# Shaping a minibinder for dTTP/UTP pyrophosphatase

The target is dTTP/UTP pyrophosphatase from Bradyrhizobium diazoefficiens.

Target sequence: MLGRPKFVLASGSPRRLSLLNQAGIEPDALRPADVDETPKRGELPRACANRLARAKADAALKSVQLDDELRGAFILSADTVVAVGRRILPKANLVDEAAQCLRLLSGRNHRVYTAICLVTPREAFRQRLVETRVRFKRLSEDDIQAYIGSGEWRGKAGGYAVQGIAGSFVVKMVGSYSNVVGLPLYETTTLLGGEGFPIRFGWLNATAV

Starting binder: MSFTIDFGKEDDGKISASYEFPESDKERIEKLINKYKKKYSSQSSHFQAVYEAKREWKREKAKQ

Predicted structure:
Amino acid sequence: MLGRPKFVLASGSPRRLSLLNQAGIEPDALRPADVDETPKRGELPRACANRLARAKADAALKSVQLDDELRGAFILSADTVVAVGRRILPKANLVDEAAQCLRLLSGRNHRVYTAICLVTPREAFRQRLVETRVRFKRLSEDDIQAYIGSGEWRGKAGGYAVQGIAGSFVVKMVGSYSNVVGLPLYETTTLLGGEGFPIRFGWLNATAV
Amino acid sequence: MSFTIDFGKEDDGKISASYEFPESDKERIEKLINKYKKKYSSQSSHFQAVYEAKREWKREKAKQ
């Protein structure tokens, strides 16, 4: 009898877990990895996102290999980068960092890249990079200071969380909202399905016996 | 008659993930969470433990 393949989310992000649950996918385990997320000197945004997603997948695979219950699991990692041109905006941890990010994003287009990395049951690696373009309205200094006061910017790439107040800053988006939140659901489910993961399993059964 | 366990927080302190359970299952859920907390020793251990406890609890309910 073939069981369903195990699925491991290699992320500590509650938002990525919530997005997967929205798509009807419940990971069997969470294996967040502590990788150094510092961009390399001169590293371009796309390269950074891809490198970090791969590094997280590599680390999670090592953890999964030590756990017999997760044998043959699919493992999914992701990394999200906010960029203006070649400039990677940091995860803002200081007020001045958040303010600088918001002033830079005000009234202009920027790009959000989320890289996903899938490890198949045969331990093959598959990567996808997904770009969404986002345009912010012009932000007054009052807007910026009030947003900073909310605290939603803390620890967020580019100094904002699109799911919160900053959603009201978005004039236009070319791509997907889920990509900006942190996990592109179309590309993720398409990649999983293409590698044999039964993406519809969680859709049909509210009362499993 | 239910209770909530919060397990995901954003850096700003907002609760971003929680589960709701029947009050009649409180003792069992807490036992499962403690079981999985002993399994993990990382900064994410509460997040992982609550998640895995809920999944085991669901499997137990599915057998009833």

All structures and binding changes here are computed predictions, not laboratory measurements.

## Along the target's E26–D34 loop

Step 1. What does Y40→W/R55→Y do to the starting binder?

Prediction: It ranks lower, so the start remains the template, the best design so far. Binder Y40 had hydrogen-bonded to target R31, and binder R55 had formed salt bridges with target E26 and D28. The variant cannot be placed reliably, so losing these links is only a possible cause.

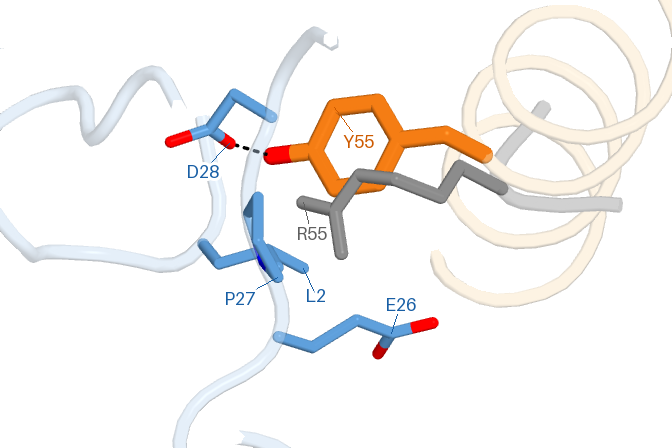
R55→Y near target E26, P27 and D28, with the old side chain gray, the new one orange and target residues blue. The close-ups each come from a single predicted structure, whose polar contacts are dashed; the text goes by what most predictions agree on, which may be fewer bonds.

Step 2. How does Y51→H/K54→R fare?

Prediction: Predicted affinity rises, and both replacements enter the template. Histidine keeps tyrosine's hydrogen bond to the target's P27 backbone. Arginine forms a salt bridge with target E26, which lysine only grazed, so its longer reach may help.

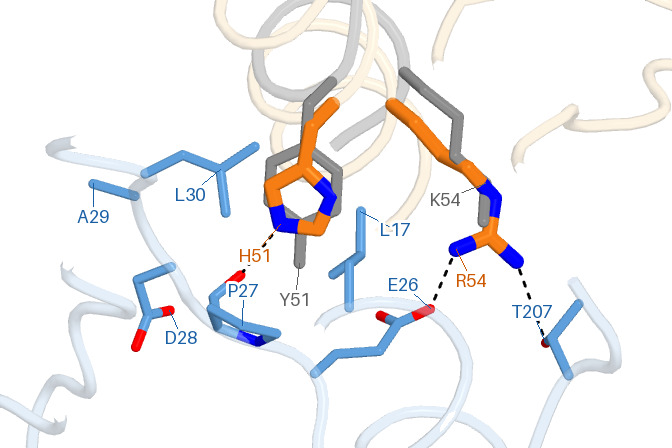
Y51→H/K54→R beside target L17, E26, P27 and L30.

Step 3. What follows from K9→R/S44→H?

Prediction: The pair ranks higher and is kept. Binder position 9 still only brushes target P14. In a binder loop, H44 rests against target P32 and hydrogen-bonds to D34, a plausible gain where serine made no lasting contact.

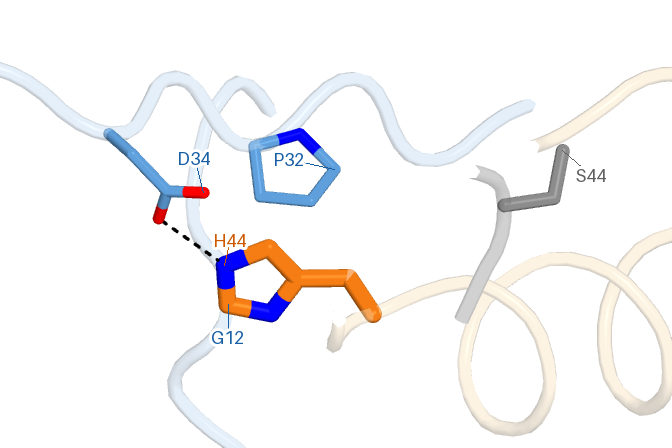
S44→H near target G12, P32 and D34, with the old binder overlaid on the new pose.

Step 4. What about Q48→V/K58→N, in the binder's second helix?

Prediction: Modelled affinity falls, and the template stands. Valine still meets target P32, but its side chain cannot make glutamine's hydrogen bond to the L30 backbone. Neutral asparagine gives up a salt bridge with target E26. Either loss could matter.

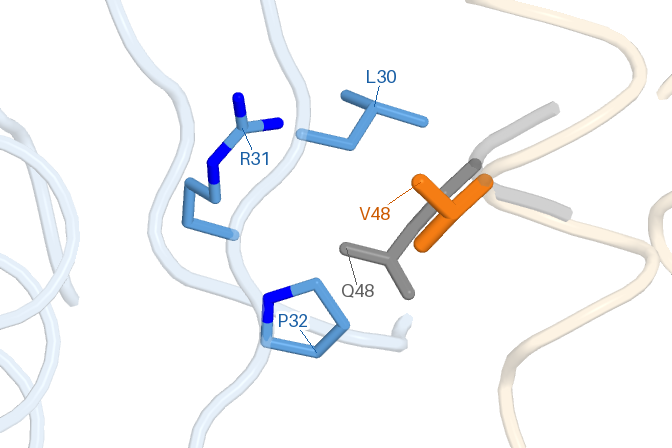
Q48→V beside target L30, R31 and P32.

Step 5. Where does A17→I/Y40→F rank?

Prediction: Higher, making it the template. On the binder's second strand, isoleucine reaches target L17 and S18, probably burying more surface than alanine. Phenylalanine stays against target R31 without tyrosine's hydrogen bond, which therefore seems dispensable.

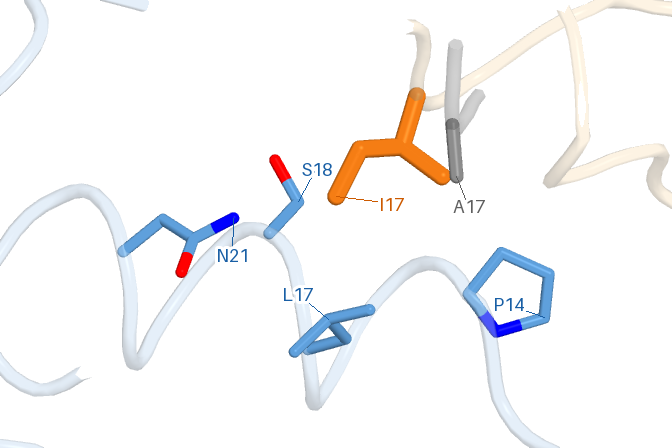
A17→I facing target P14, L17, S18 and N21.

Step 6. What is the effect of H44→F/K58→D?

Prediction: The pair is predicted to be deleterious and is dropped. Phenylalanine keeps contact with target P32 and adds G12. Aspartate, however, puts a negative charge beside target E26, likely turning attraction into repulsion.

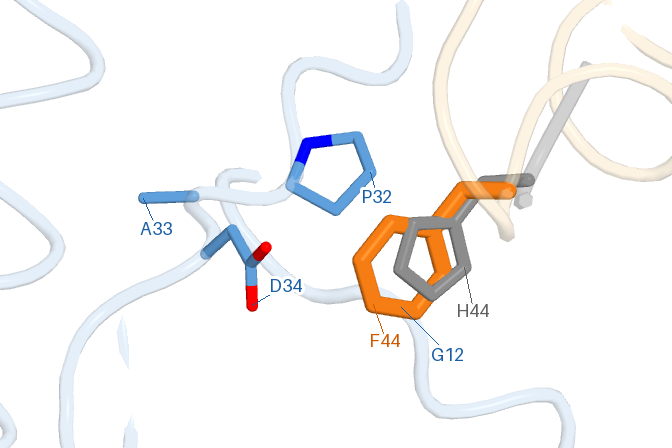
H44→F near target G12, P32 and D34.

Step 7. How does Q43→K/R54→L compare?

Prediction: It ranks far lower, leaving the template unchanged. Either side chain at binder position 43 hardly reaches target D34. Leucine forfeits the salt bridge with target E26, the likelier source of the drop.

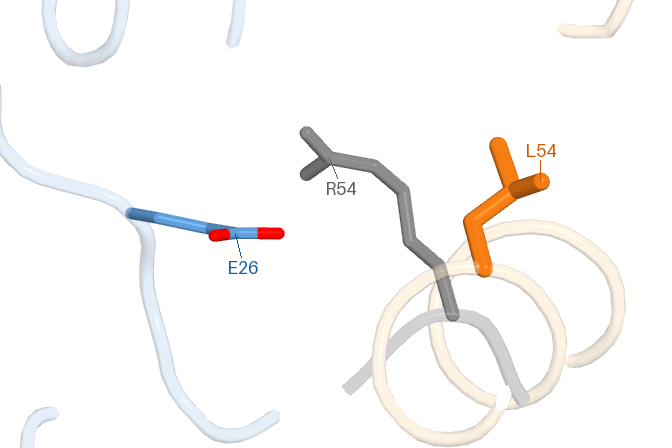
R54→L beside target E26.

## Around the target's P14–N21 helix

Step 8. What happens with S2→T/I17→Y?

Prediction: Together they are predicted to boost binding, and both carry forward. Binder position 2 stays off the interface. Tyrosine lies against target P14, R15 and S18 and hydrogen-bonds to Q163, while binder Y19 gains a hydrogen bond to target N21. These added polar links may contribute.

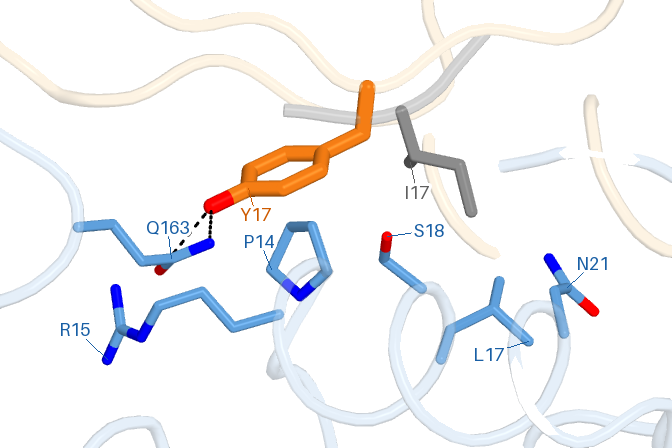
I17→Y among target P14, R15, S18 and Q163.

Step 9. And F7→V/S16→V/Y17→I?

Prediction: The trio ranks higher and becomes the template. Binder V7 largely withdraws from target P14 and L17, but binder V16 now covers target P14 and R15, and binder I17 returns to target L17 and S18. Two adjacent nonpolar residues may suit this helix better than one tyrosine, though no replacement is tested alone.

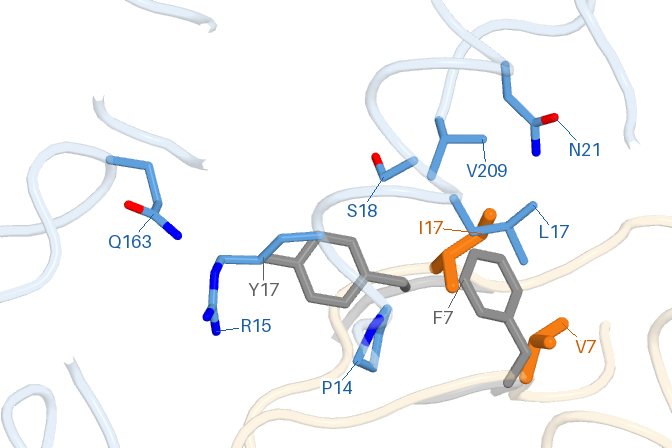
F7→V/Y17→I near target P14, R15, L17 and S18.

## The binder's second helix, with its strand and loop partners

Step 10. What does F47→M/E52→Q change?

Prediction: It is predicted to be neutral, so the template stays. Methionine touches the same target residues as phenylalanine (G12, P14, L17 and L30), suggesting that a ring is optional. Glutamine trades the target R31 salt bridge and L30 backbone hydrogen bond for a bond to the D28 backbone, perhaps compensating.

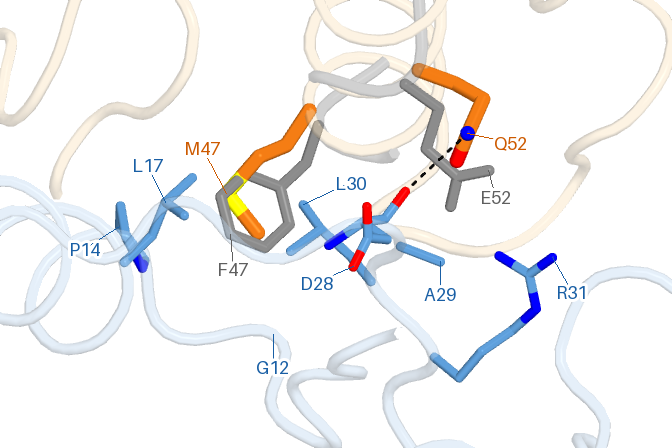
F47→M/E52→Q near target P14, L17, D28, L30 and R31.

Step 11. How does the binder respond to K14→Y/H51→E?

Prediction: Computed affinity falls sharply, and neither is kept. No dependable pose emerges. Tyrosine cannot preserve lysine's salt bridge with target E152, and glutamate would probably sit poorly against the target's nonpolar L17, P27 and L30.

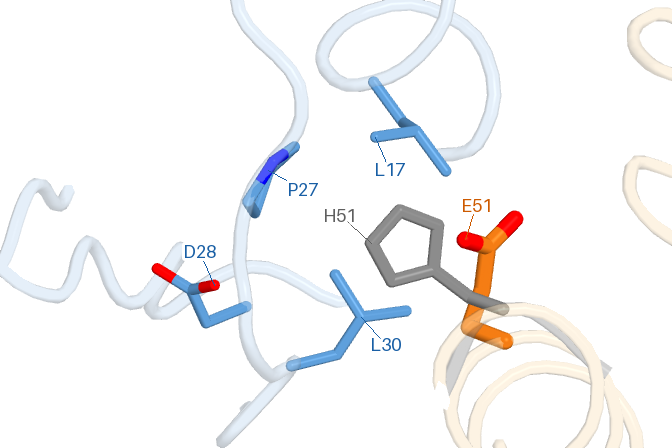
H51→E with target L17, P27, D28 and L30.

Step 12. What comes of V16→S/R54→H?

Prediction: This variant ranks far below the template and is set aside. Serine loses most of valine's contact with target P14 and R15. Histidine, shorter than arginine and mostly uncharged, no longer holds target E26, echoing step 7.

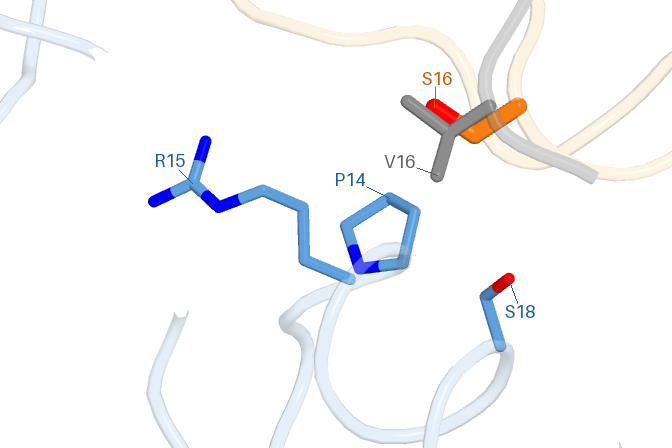
V16→S beside target P14, R15 and S18.

Step 13. Where does E10→P/R55→I lead?

Prediction: It is expected to diminish binding greatly, so the template holds. Proline removes salt bridges with target R15 and K156. Isoleucine still touches target E26 and D28 but cannot pair with their charges. The binder also shifts, possibly because two separate anchors go at once.

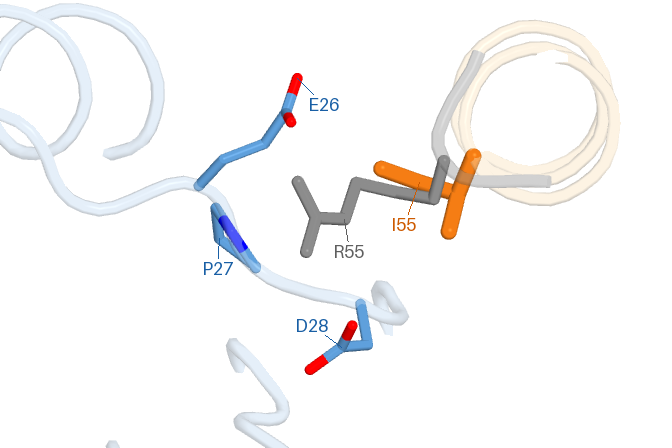
R55→I against target E26, P27 and D28.

Step 14. What if I17→A/H51→Y restores two starting residues?

Prediction: Predicted affinity falls steeply, and the template is retained. Alanine loses contact with target L17 and S18, a plausible cost. Tyrosine keeps histidine's contacts and adds target A29, showing no obvious defect.

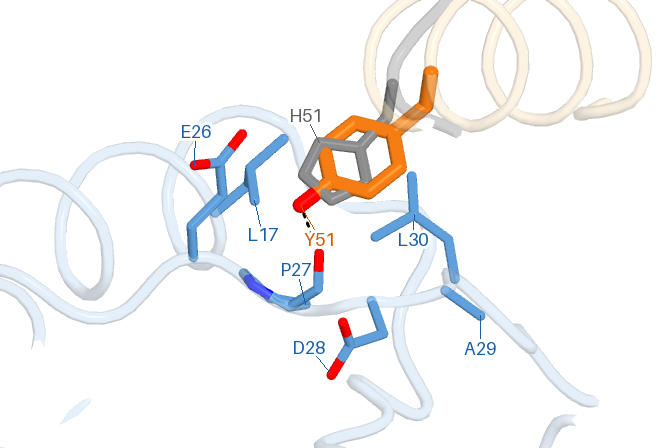
H51→Y near target L17, P27, A29 and L30.

Step 15. How does D12→S/H51→Y turn out?

Prediction: It ranks far lower and is not adopted. Binder position 12 only skims the target either way, and tyrosine makes the same contacts as histidine. Both this step and the previous one break the contacts of binder K14 with target E152 and binder V16 with target R15. That casts suspicion on their shared tyrosine, although its own contacts do not explain the result.

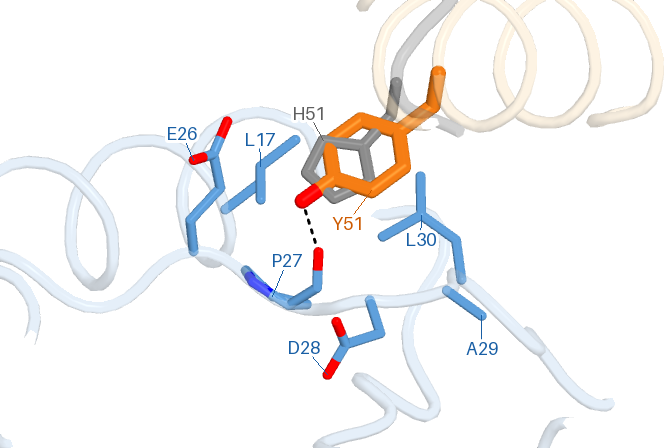
H51→Y beside target L17, P27 and L30.

## What the target wants

The best design overall comes from step 9 and ranks far above the start.

Final binder: MTFTIDVGREDDGKIVISYEFPESDKERIEKLINKYKKKFSSQHSHFQAVHEARREWKREKAKQ

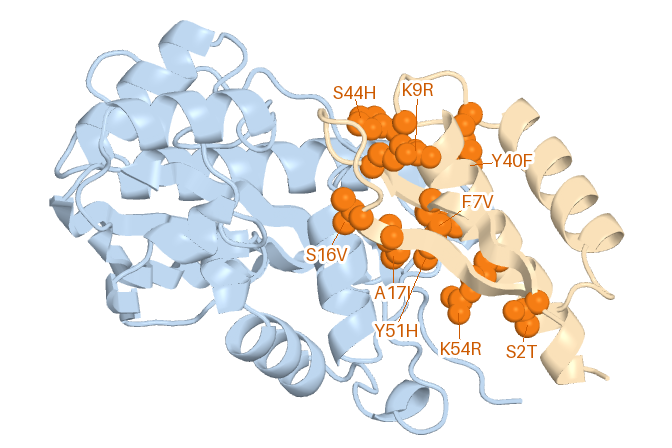
The final complex, with the target pale blue, the binder pale orange and side chains that differ from the start as orange spheres.

Because replacements came in groups, preferences at single positions are inferences. The predictions favor positive binder residues R54, R55 and K58 facing the target's acidic E26/D28 patch. They also favor keeping binder E10 against target R15 and K156, and binder K14 against target E152.

Nonpolar binder residues V16, I17 and F47 suit the target's P14–S18 surface, with methionine apparently tolerated at 47. Along the target's loop, the favored binder side chains both pack and hydrogen-bond: H44 bonds to target D34, Q48 to the target's L30 backbone, and H51 to its P27 backbone.

The predictions argue against removing the binder's charges at 10, 14, 54, 55 or 58, placing an acid beside target E26, shrinking binder positions 16 or 17 to serine or alanine, and exchanging binder H51 for glutamate or tyrosine.